# Design review of a minibinder against a Fictibacillus phosphoesterase

The target was a phosphoesterase from Fictibacillus.

Target sequence: MKIVIISDTHMPRKAPKLPTMLLQELSEADHIIHAGDVTGMELLKSLTTFAPVTAVSGNVDEEHVKKMLPKKAQLLFDGVSIGIVHGHEGKGRTTKERAWRSFEQDVPDIIIFGHSHIPHHEIFEQTVLFNPGSPTDKRRQKQFSFGVLAIENRHAELKTIYFD

Starting binder sequence: ERKITIEDEKATIEIEFNPDGTFELIIKFKDKKIRERLFFDEETIKDSRELLFPFFPDFIFFLQ

Here is the predicted structure of the unmutated complex.
Amino acid sequence: MKIVIISDTHMPRKAPKLPTMLLQELSEADHIIHAGDVTGMELLKSLTTFAPVTAVSGNVDEEHVKKMLPKKAQLLFDGVSIGIVHGHEGKGRTTKERAWRSFEQDVPDIIIFGHSHIPHHEIFEQTVLFNPGSPTDKRRQKQFSFGVLAIENRHAELKTIYFD
Amino acid sequence: ERKITIEDEKATIEIEFNPDGTFELIIKFKDKKIRERLFFDEETIKDSRELLFPFFPDFIFFLQ
């Protein structure tokens, strides 16, 4: 099972279309995760043409998108548990801390978050904390990025793909 | 406290309403080891069709 993980696309404002590198991975995806700040409905519709989408709302998503999307999500894929939250709300001083605290009563194997546009991959108390960065709005990062999660035989392999 | 269950050919959908006005959507897919739990703020929903559209584009016709 291949899962493509994106966040903070800020489309169409930051990019008129998805990058070729991302489109190549999306064409083979079994599922798509968007960790918030989409920001428009057109991107969500476009993503559903590739695979089923689980998305959470971010702080700058358009109002009708915010009304349709959950604030956080929990997924279970073949024995691997995944929590998803944008990380802009909640308890904590940092985005990472807010993401962690969003799941402290039911800790998953992987927490996916966004908001900071900073790719992050860390193991904290046996939980993977993962931010894919942004494929379209890199801010101060040297490269654009997104995540790919492969789940096979109850094993999870998670990586960040960087591109220019 | 309140719970609504919707049966579909592909999945069971449960909606659980919390005392604070928030609610959760639980999706249990019948043919896969896939389960989703989605957490909604009370302010984010106006119409049940909008809630389920991303997961079941055809769901709108079954609610009528």

All structures were computed, so every effect on binding is a prediction rather than a measurement.

## The binder's fourth strand and its flanks

The first mutant, F39M+E50I, was predicted to impair binding severely. Binder Phe39, on the fourth strand, had formed backbone hydrogen bonds with target Lys71 and Lys72 and packed against Lys72 and Gln74, while Glu50 in the binder's helix only grazed target Met68. The mutant could not be placed reliably. Losing the aromatic ring seemed the likelier cause, although neither mutation was tested alone.

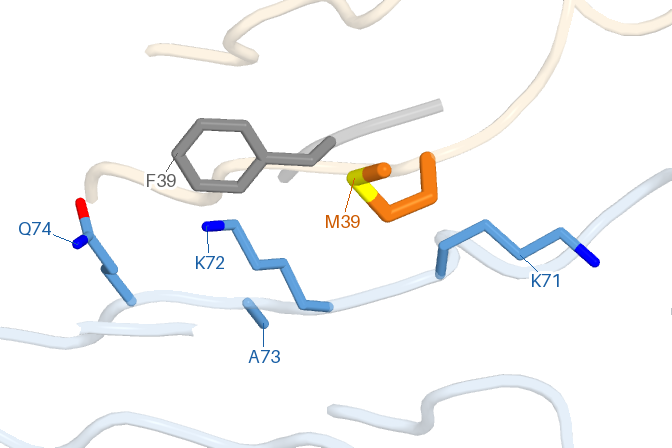
F39M overlaid on the parent's pose, with the old side chain gray, the new one orange, and target Lys71, Lys72, Ala73 and Gln74 blue. Here and below, any dashes link polar atoms that lie close in one sampled model; the text goes by what most predictions agree on, which may be fewer bonds.

With K33A+E36S, predicted affinity fell. Binder Ala33 lost the backbone hydrogen bond and packing that lysine had made with target Asp78. Binder Ser36 still lay against target Leu75 but lacked glutamate's hydrogen bond to Thr54. New contacts with target Met1, Pro52 and Phe77 apparently did not compensate.

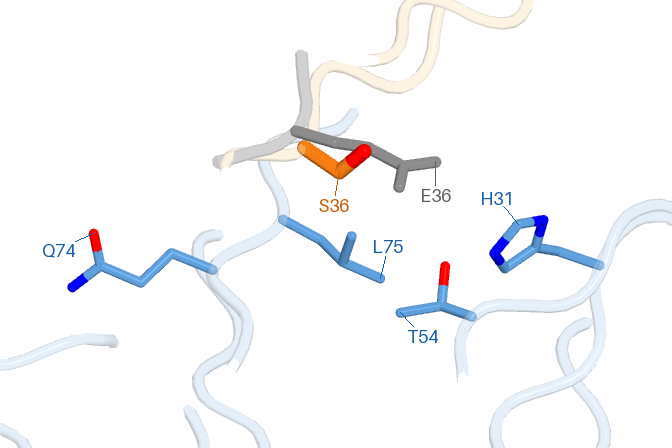
E36S beside target His31, Thr54, Gln74 and Leu75.

I34V+E36S left predicted affinity about unchanged. Binder Val34 kept isoleucine's contacts with target Met1 and Phe77 and added Leu75. The binder shifted, losing its hydrogen bonds to target Thr54 and Asp78 and its contact with Ala73 while reaching Asp30, Ala51 and Pro52. Those bonds thus seemed replaceable in this pose, but the starting design remained the parent sequence.

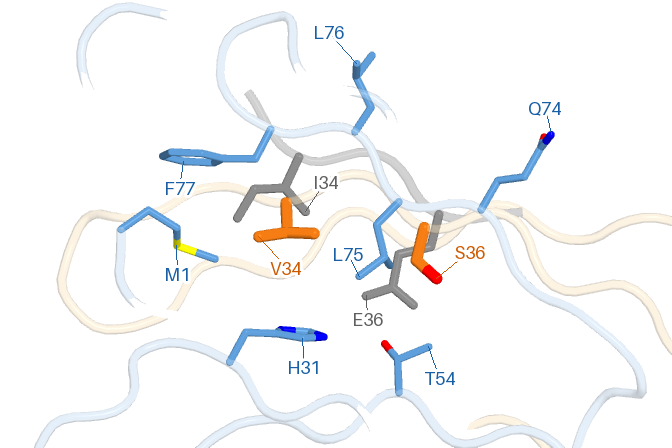
I34V+E36S among target Met1, Thr54, Leu75 and Phe77.

The calculation strongly disfavored R35Y+F40D+D41I+E50T. In the parent sequence, Arg35 had paired with the backbone of target Leu76, Phe40 had covered target Leu69 and Pro70, and Asp41 had rested against target Lys71. No dependable binding mode remained. A carboxylate facing the nonpolar Leu69 and Pro70 was plausibly costly, but the other mutations could have contributed.

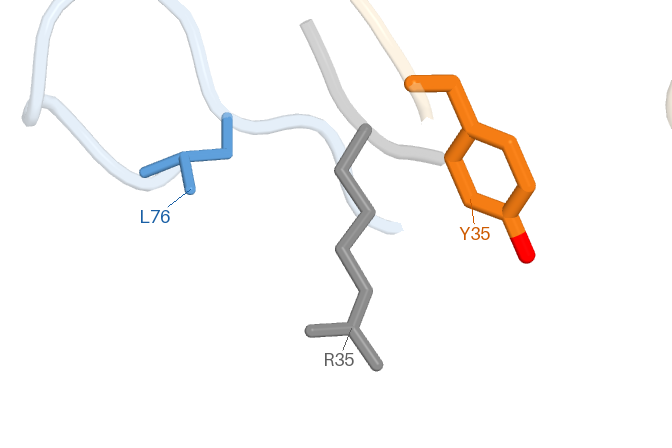
R35Y next to target Leu76.

F39H+E43Y was far less likely to bind, by the model, and its position on the target was uncertain. Binder Glu43 had only brushed target Lys67, whereas Phe39 had lain against target Lys72 and Gln74. Histidine's smaller, more polar ring may have been a poor substitute, though its effect was not isolated.

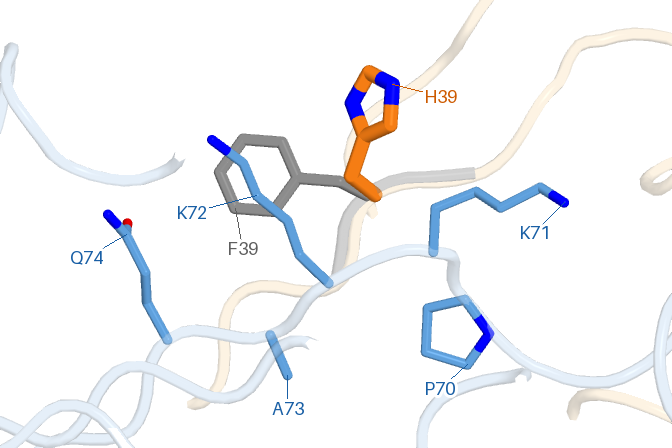
F39H superimposed on the parent's pose, near target Pro70 through Gln74.

Predicted affinity fell sharply with D41Y alone. Binder Asp41, in the loop just after the strand, had contacted target Lys71, and the tyrosine mutant yielded no trustworthy complex. Together with the earlier mutant containing isoleucine here, this suggested that the loop tolerated bulk poorly.

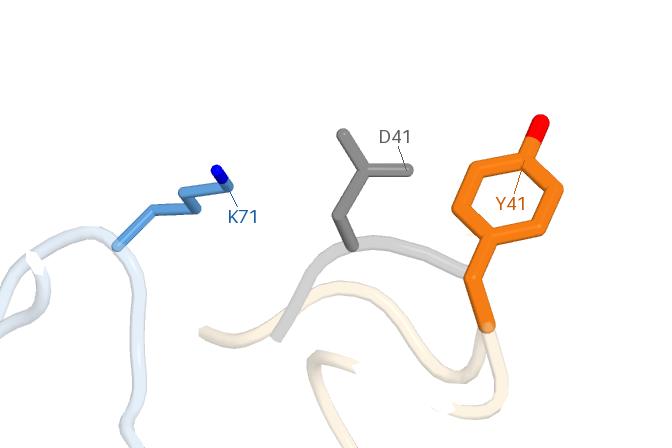
D41Y laid onto the parent's pose, beside target Lys71.

The modelled interface deteriorated greatly with R35I+F39S. The original binder residues had paired with the target backbone, Arg35 at Leu76 and Phe39 at Lys71 and Lys72, but the mutant found no convincing placement. Serine offers little packing surface, so removing Phe39 was again a reasonable suspect.

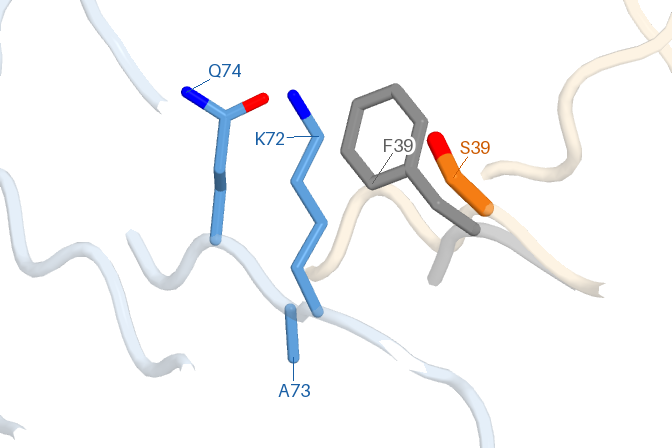
F39S with target Lys72, Ala73 and Gln74.

## The helix and the loops at either end of the strand

E50D+P54D was predicted to impair binding. In the binder's helix, Pro54 had packed against target Met68 and Glu50 had touched it lightly. The mutant's contacts could not be assigned with confidence, but aspartate at 54 would have brought a charge toward a nonpolar surface, and aspartate generally supports helices poorly.

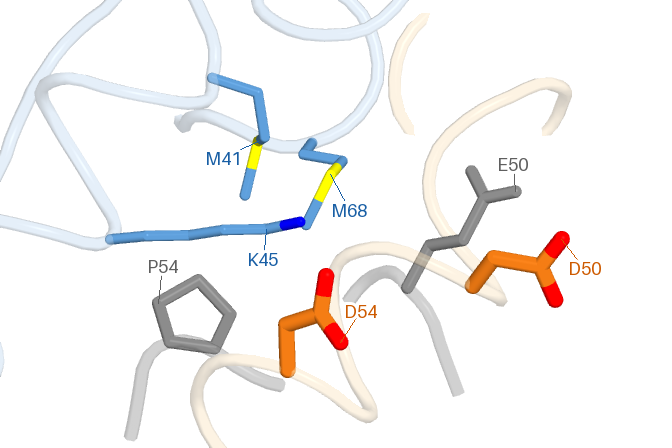
E50D+P54D overlaid on the parent's pose, with target Met41, Lys45 and Met68.

With K32R+K33D+I34L+P54F, predicted affinity rose. Binder Phe54 reached beyond proline's contact with target Met68 to Met41 and Leu44, a hydrophobic patch suited to an aromatic ring. Binder Arg32 hydrogen-bonded to the backbone of target Asp30, where lysine had made no lasting contact, and binder Leu34 exchanged target Met1 for Leu75 while keeping Phe77. Binder Asp33 retained the backbone bond to target Asp78 despite their like charges. No single mutation could be credited, and all were carried into the new parent sequence.

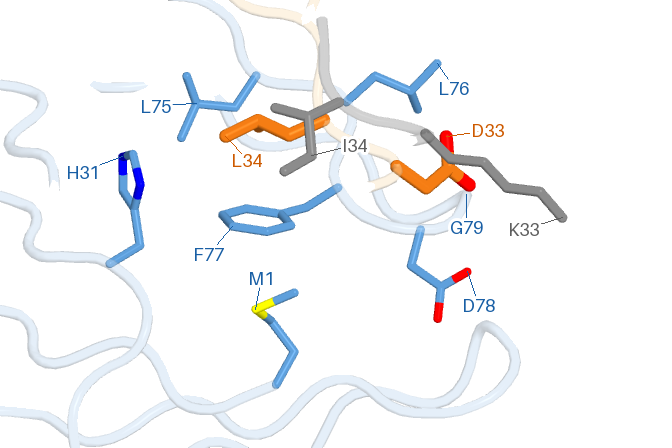
K33D and I34L near target Met1, Leu75, Phe77 and Asp78.

D41G+T44S was favored by the calculation and became the parent sequence. Binder Asp41 had by then no persistent target contact, and glycine only skimmed target Lys71. Binder Ser44 touched target Lys67 more lightly than threonine had. These contacts did not explain the gain, though smaller residues may have eased the loop's turn.

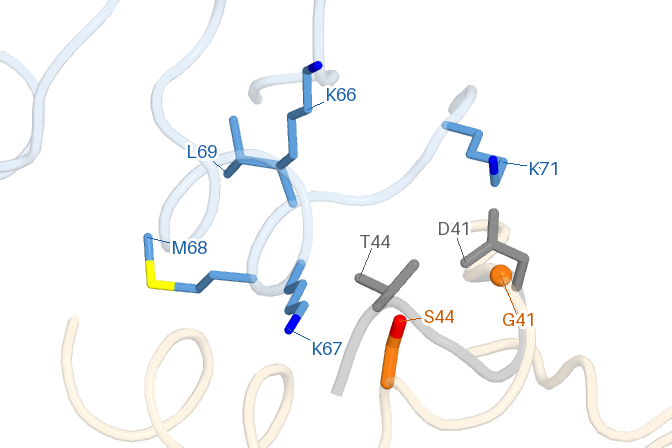
D41G+T44S alongside target Lys67, Met68, Leu69 and Lys71.

E36Q+F55Y made little difference to predicted binding and was not kept. Binder Gln36 preserved the hydrogen bond to target Thr54 and the packing with Leu75, suggesting that a negative charge was unnecessary there. Binder Tyr55 traded phenylalanine's contacts with target Thr48 and Val53 for a hydrogen bond to the Met68 backbone. Contacts elsewhere with target Ala73 and Lys45 were lost.

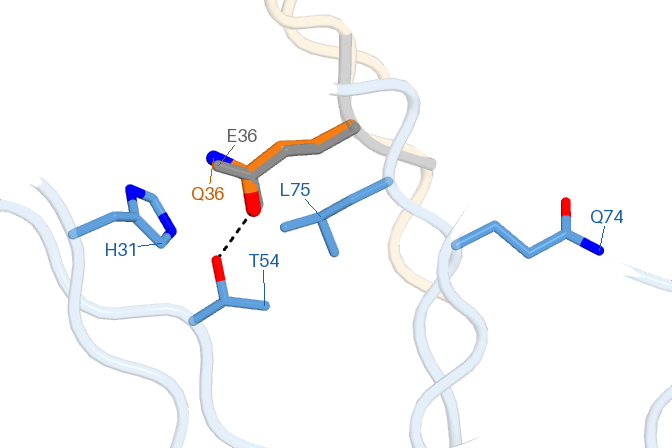
E36Q facing target His31, Thr54, Gln74 and Leu75.

The modelled interface improved with D47Y. Aspartate in this binder loop had contacted target Lys67, whereas tyrosine lay against both His64 and Lys67, probably because its ring offered a broader surface to the imidazole and the lysine's aliphatic stem. Binder Arg35 also gained packing with target Leu76. Tyr47 joined the parent sequence.

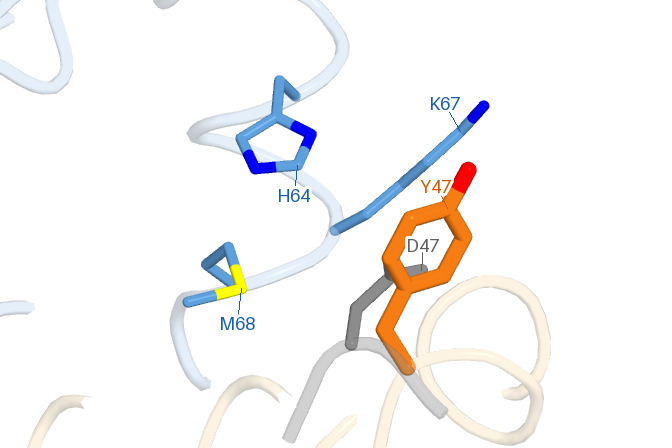
D47Y with target His64, Lys67 and Met68.

## Side chains along the paired strand and the helix

R37F was predicted to impair binding heavily, leaving no reliable pose. Binder Arg37 had engaged the target only through a backbone hydrogen bond with Gln74, which phenylalanine could in principle also make. The contacts therefore did not account for the loss.

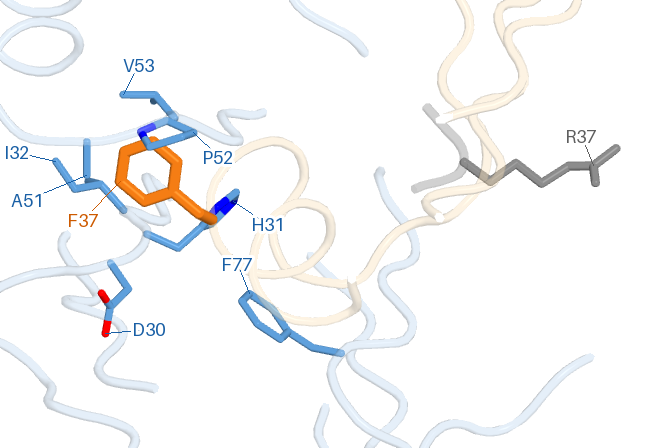
R37F superimposed on the parent's pose, with target Asp30, His31, Pro52, Val53 and Phe77.

D33N+E36T+L51V+F55V was less likely to bind, by the model. Binder Asn33 kept the backbone bond to target Asp78 without the like-charge pairing, but binder Thr36 lost the bond to target Thr54. In the binder's helix, Val51 still met target Met68, while Val55 gave up packing with target Leu69 and scarcely reached Val53. The hydrogen bond from binder Glu50 to target His64 also disappeared. The shorter side chains may together have loosened the fit.

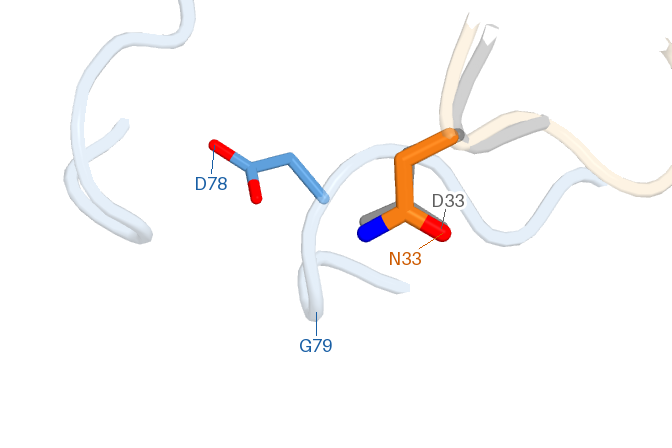
D33N beside target Asp78 and Gly79.

Predicted affinity rose with E16I+R35I, and both mutations were kept. Binder position 16, on the second strand, made no sustained target contact before or after. Binder Ile35 retained arginine's backbone bond and packing with target Leu76, and binder Leu34 regained contact with target Leu75. Isoleucine's preference for strands may have helped at either position. The result also pointed toward F39S as the liability in R35I+F39S, although the parent sequence had since changed.

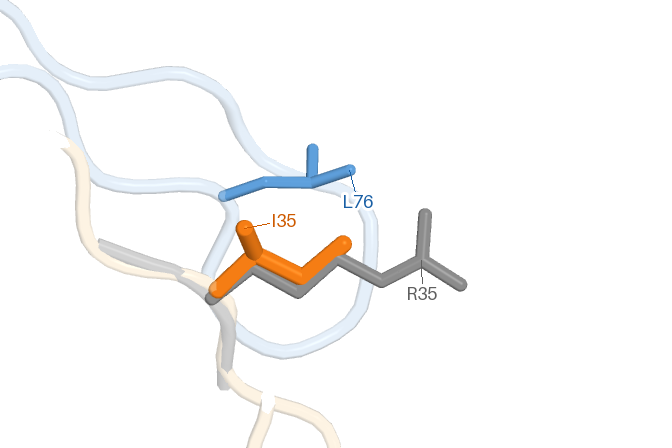
R35I against target Leu76.

R37F+F39H was strongly disfavored by the calculation. Binder Arg37 and Phe39 had paired with the target backbone at Gln74, Lys71 and Lys72, and the mutant had no well-defined placement. Because R37F alone had already caused a large predicted loss, this said little about histidine at 39.

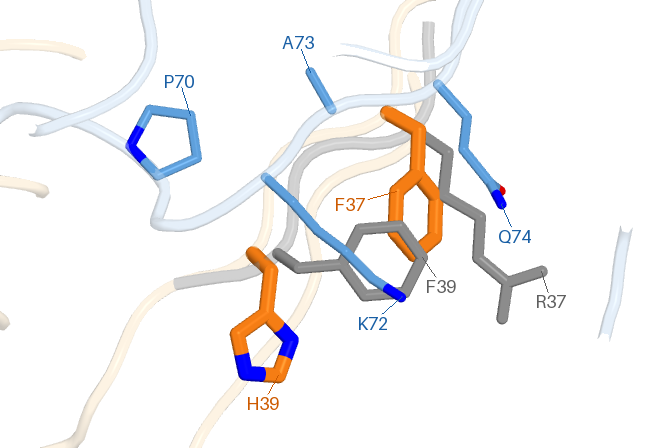
R37F+F39H laid onto the parent's pose, near target Pro70, Lys72, Ala73 and Gln74.

## The interface as a whole

The best design carried E16I+K32R+K33D+I34L+R35I+D41G+T44S+D47Y+P54F. It was predicted to bind far better than the starting design, and its interface was modelled with confidence.

Final binder sequence: ERKITIEDEKATIEIIFNPDGTFELIIKFKDRDLIERLFFGEESIKYSRELLFFFFPDFIFFLQ

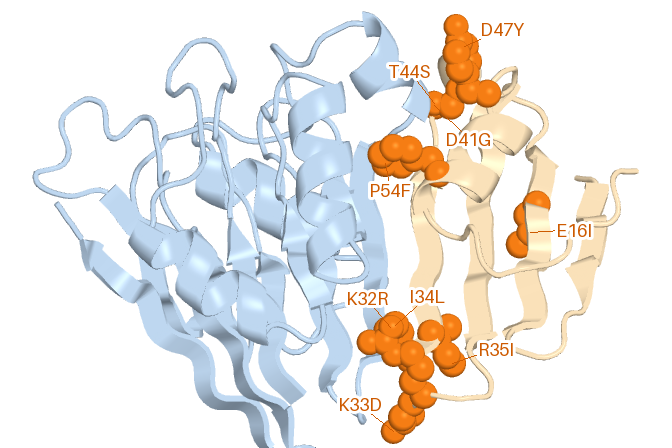
The final complex, with the target pale blue, the binder pale orange, and side chains that differ from the start as orange spheres.

The predictions favored a binder whose residues 33, 35, 37 and 39 paired, backbone to backbone, with the target segment from Lys71 to Asp78. Nonpolar side chains accompanied that pairing: binder Leu34 against target Leu75 and Phe77, Ile35 against target Leu76, Leu38 against target Pro70 and Ala73, Phe39 against target Lys72 and Gln74, and Phe40 against target Leu69 and Pro70. At binder position 36, either glutamate or glutamine reached target Thr54.

Over the target's helices, the favored designs placed aromatic rings, with binder Tyr47 on target His64 and Lys67, Phe54 on the target patch around Met41, Leu44 and Met68, and Phe55 on target Val53 and Leu69. Binder Leu51 also covered target Met68, binder Glu50 hydrogen-bonded to target His64, and binder Glu43 formed a salt bridge with target Lys71. Small residues appeared to suit binder loop positions 41 and 44.

The clearest binder changes to avoid were R37F and D41Y, each strongly disfavored on its own. On the weaker evidence of combined mutations, the predictions also argued against replacing Phe39, putting aspartate at 40 or 54, and shrinking the helix side chains at 51 and 55.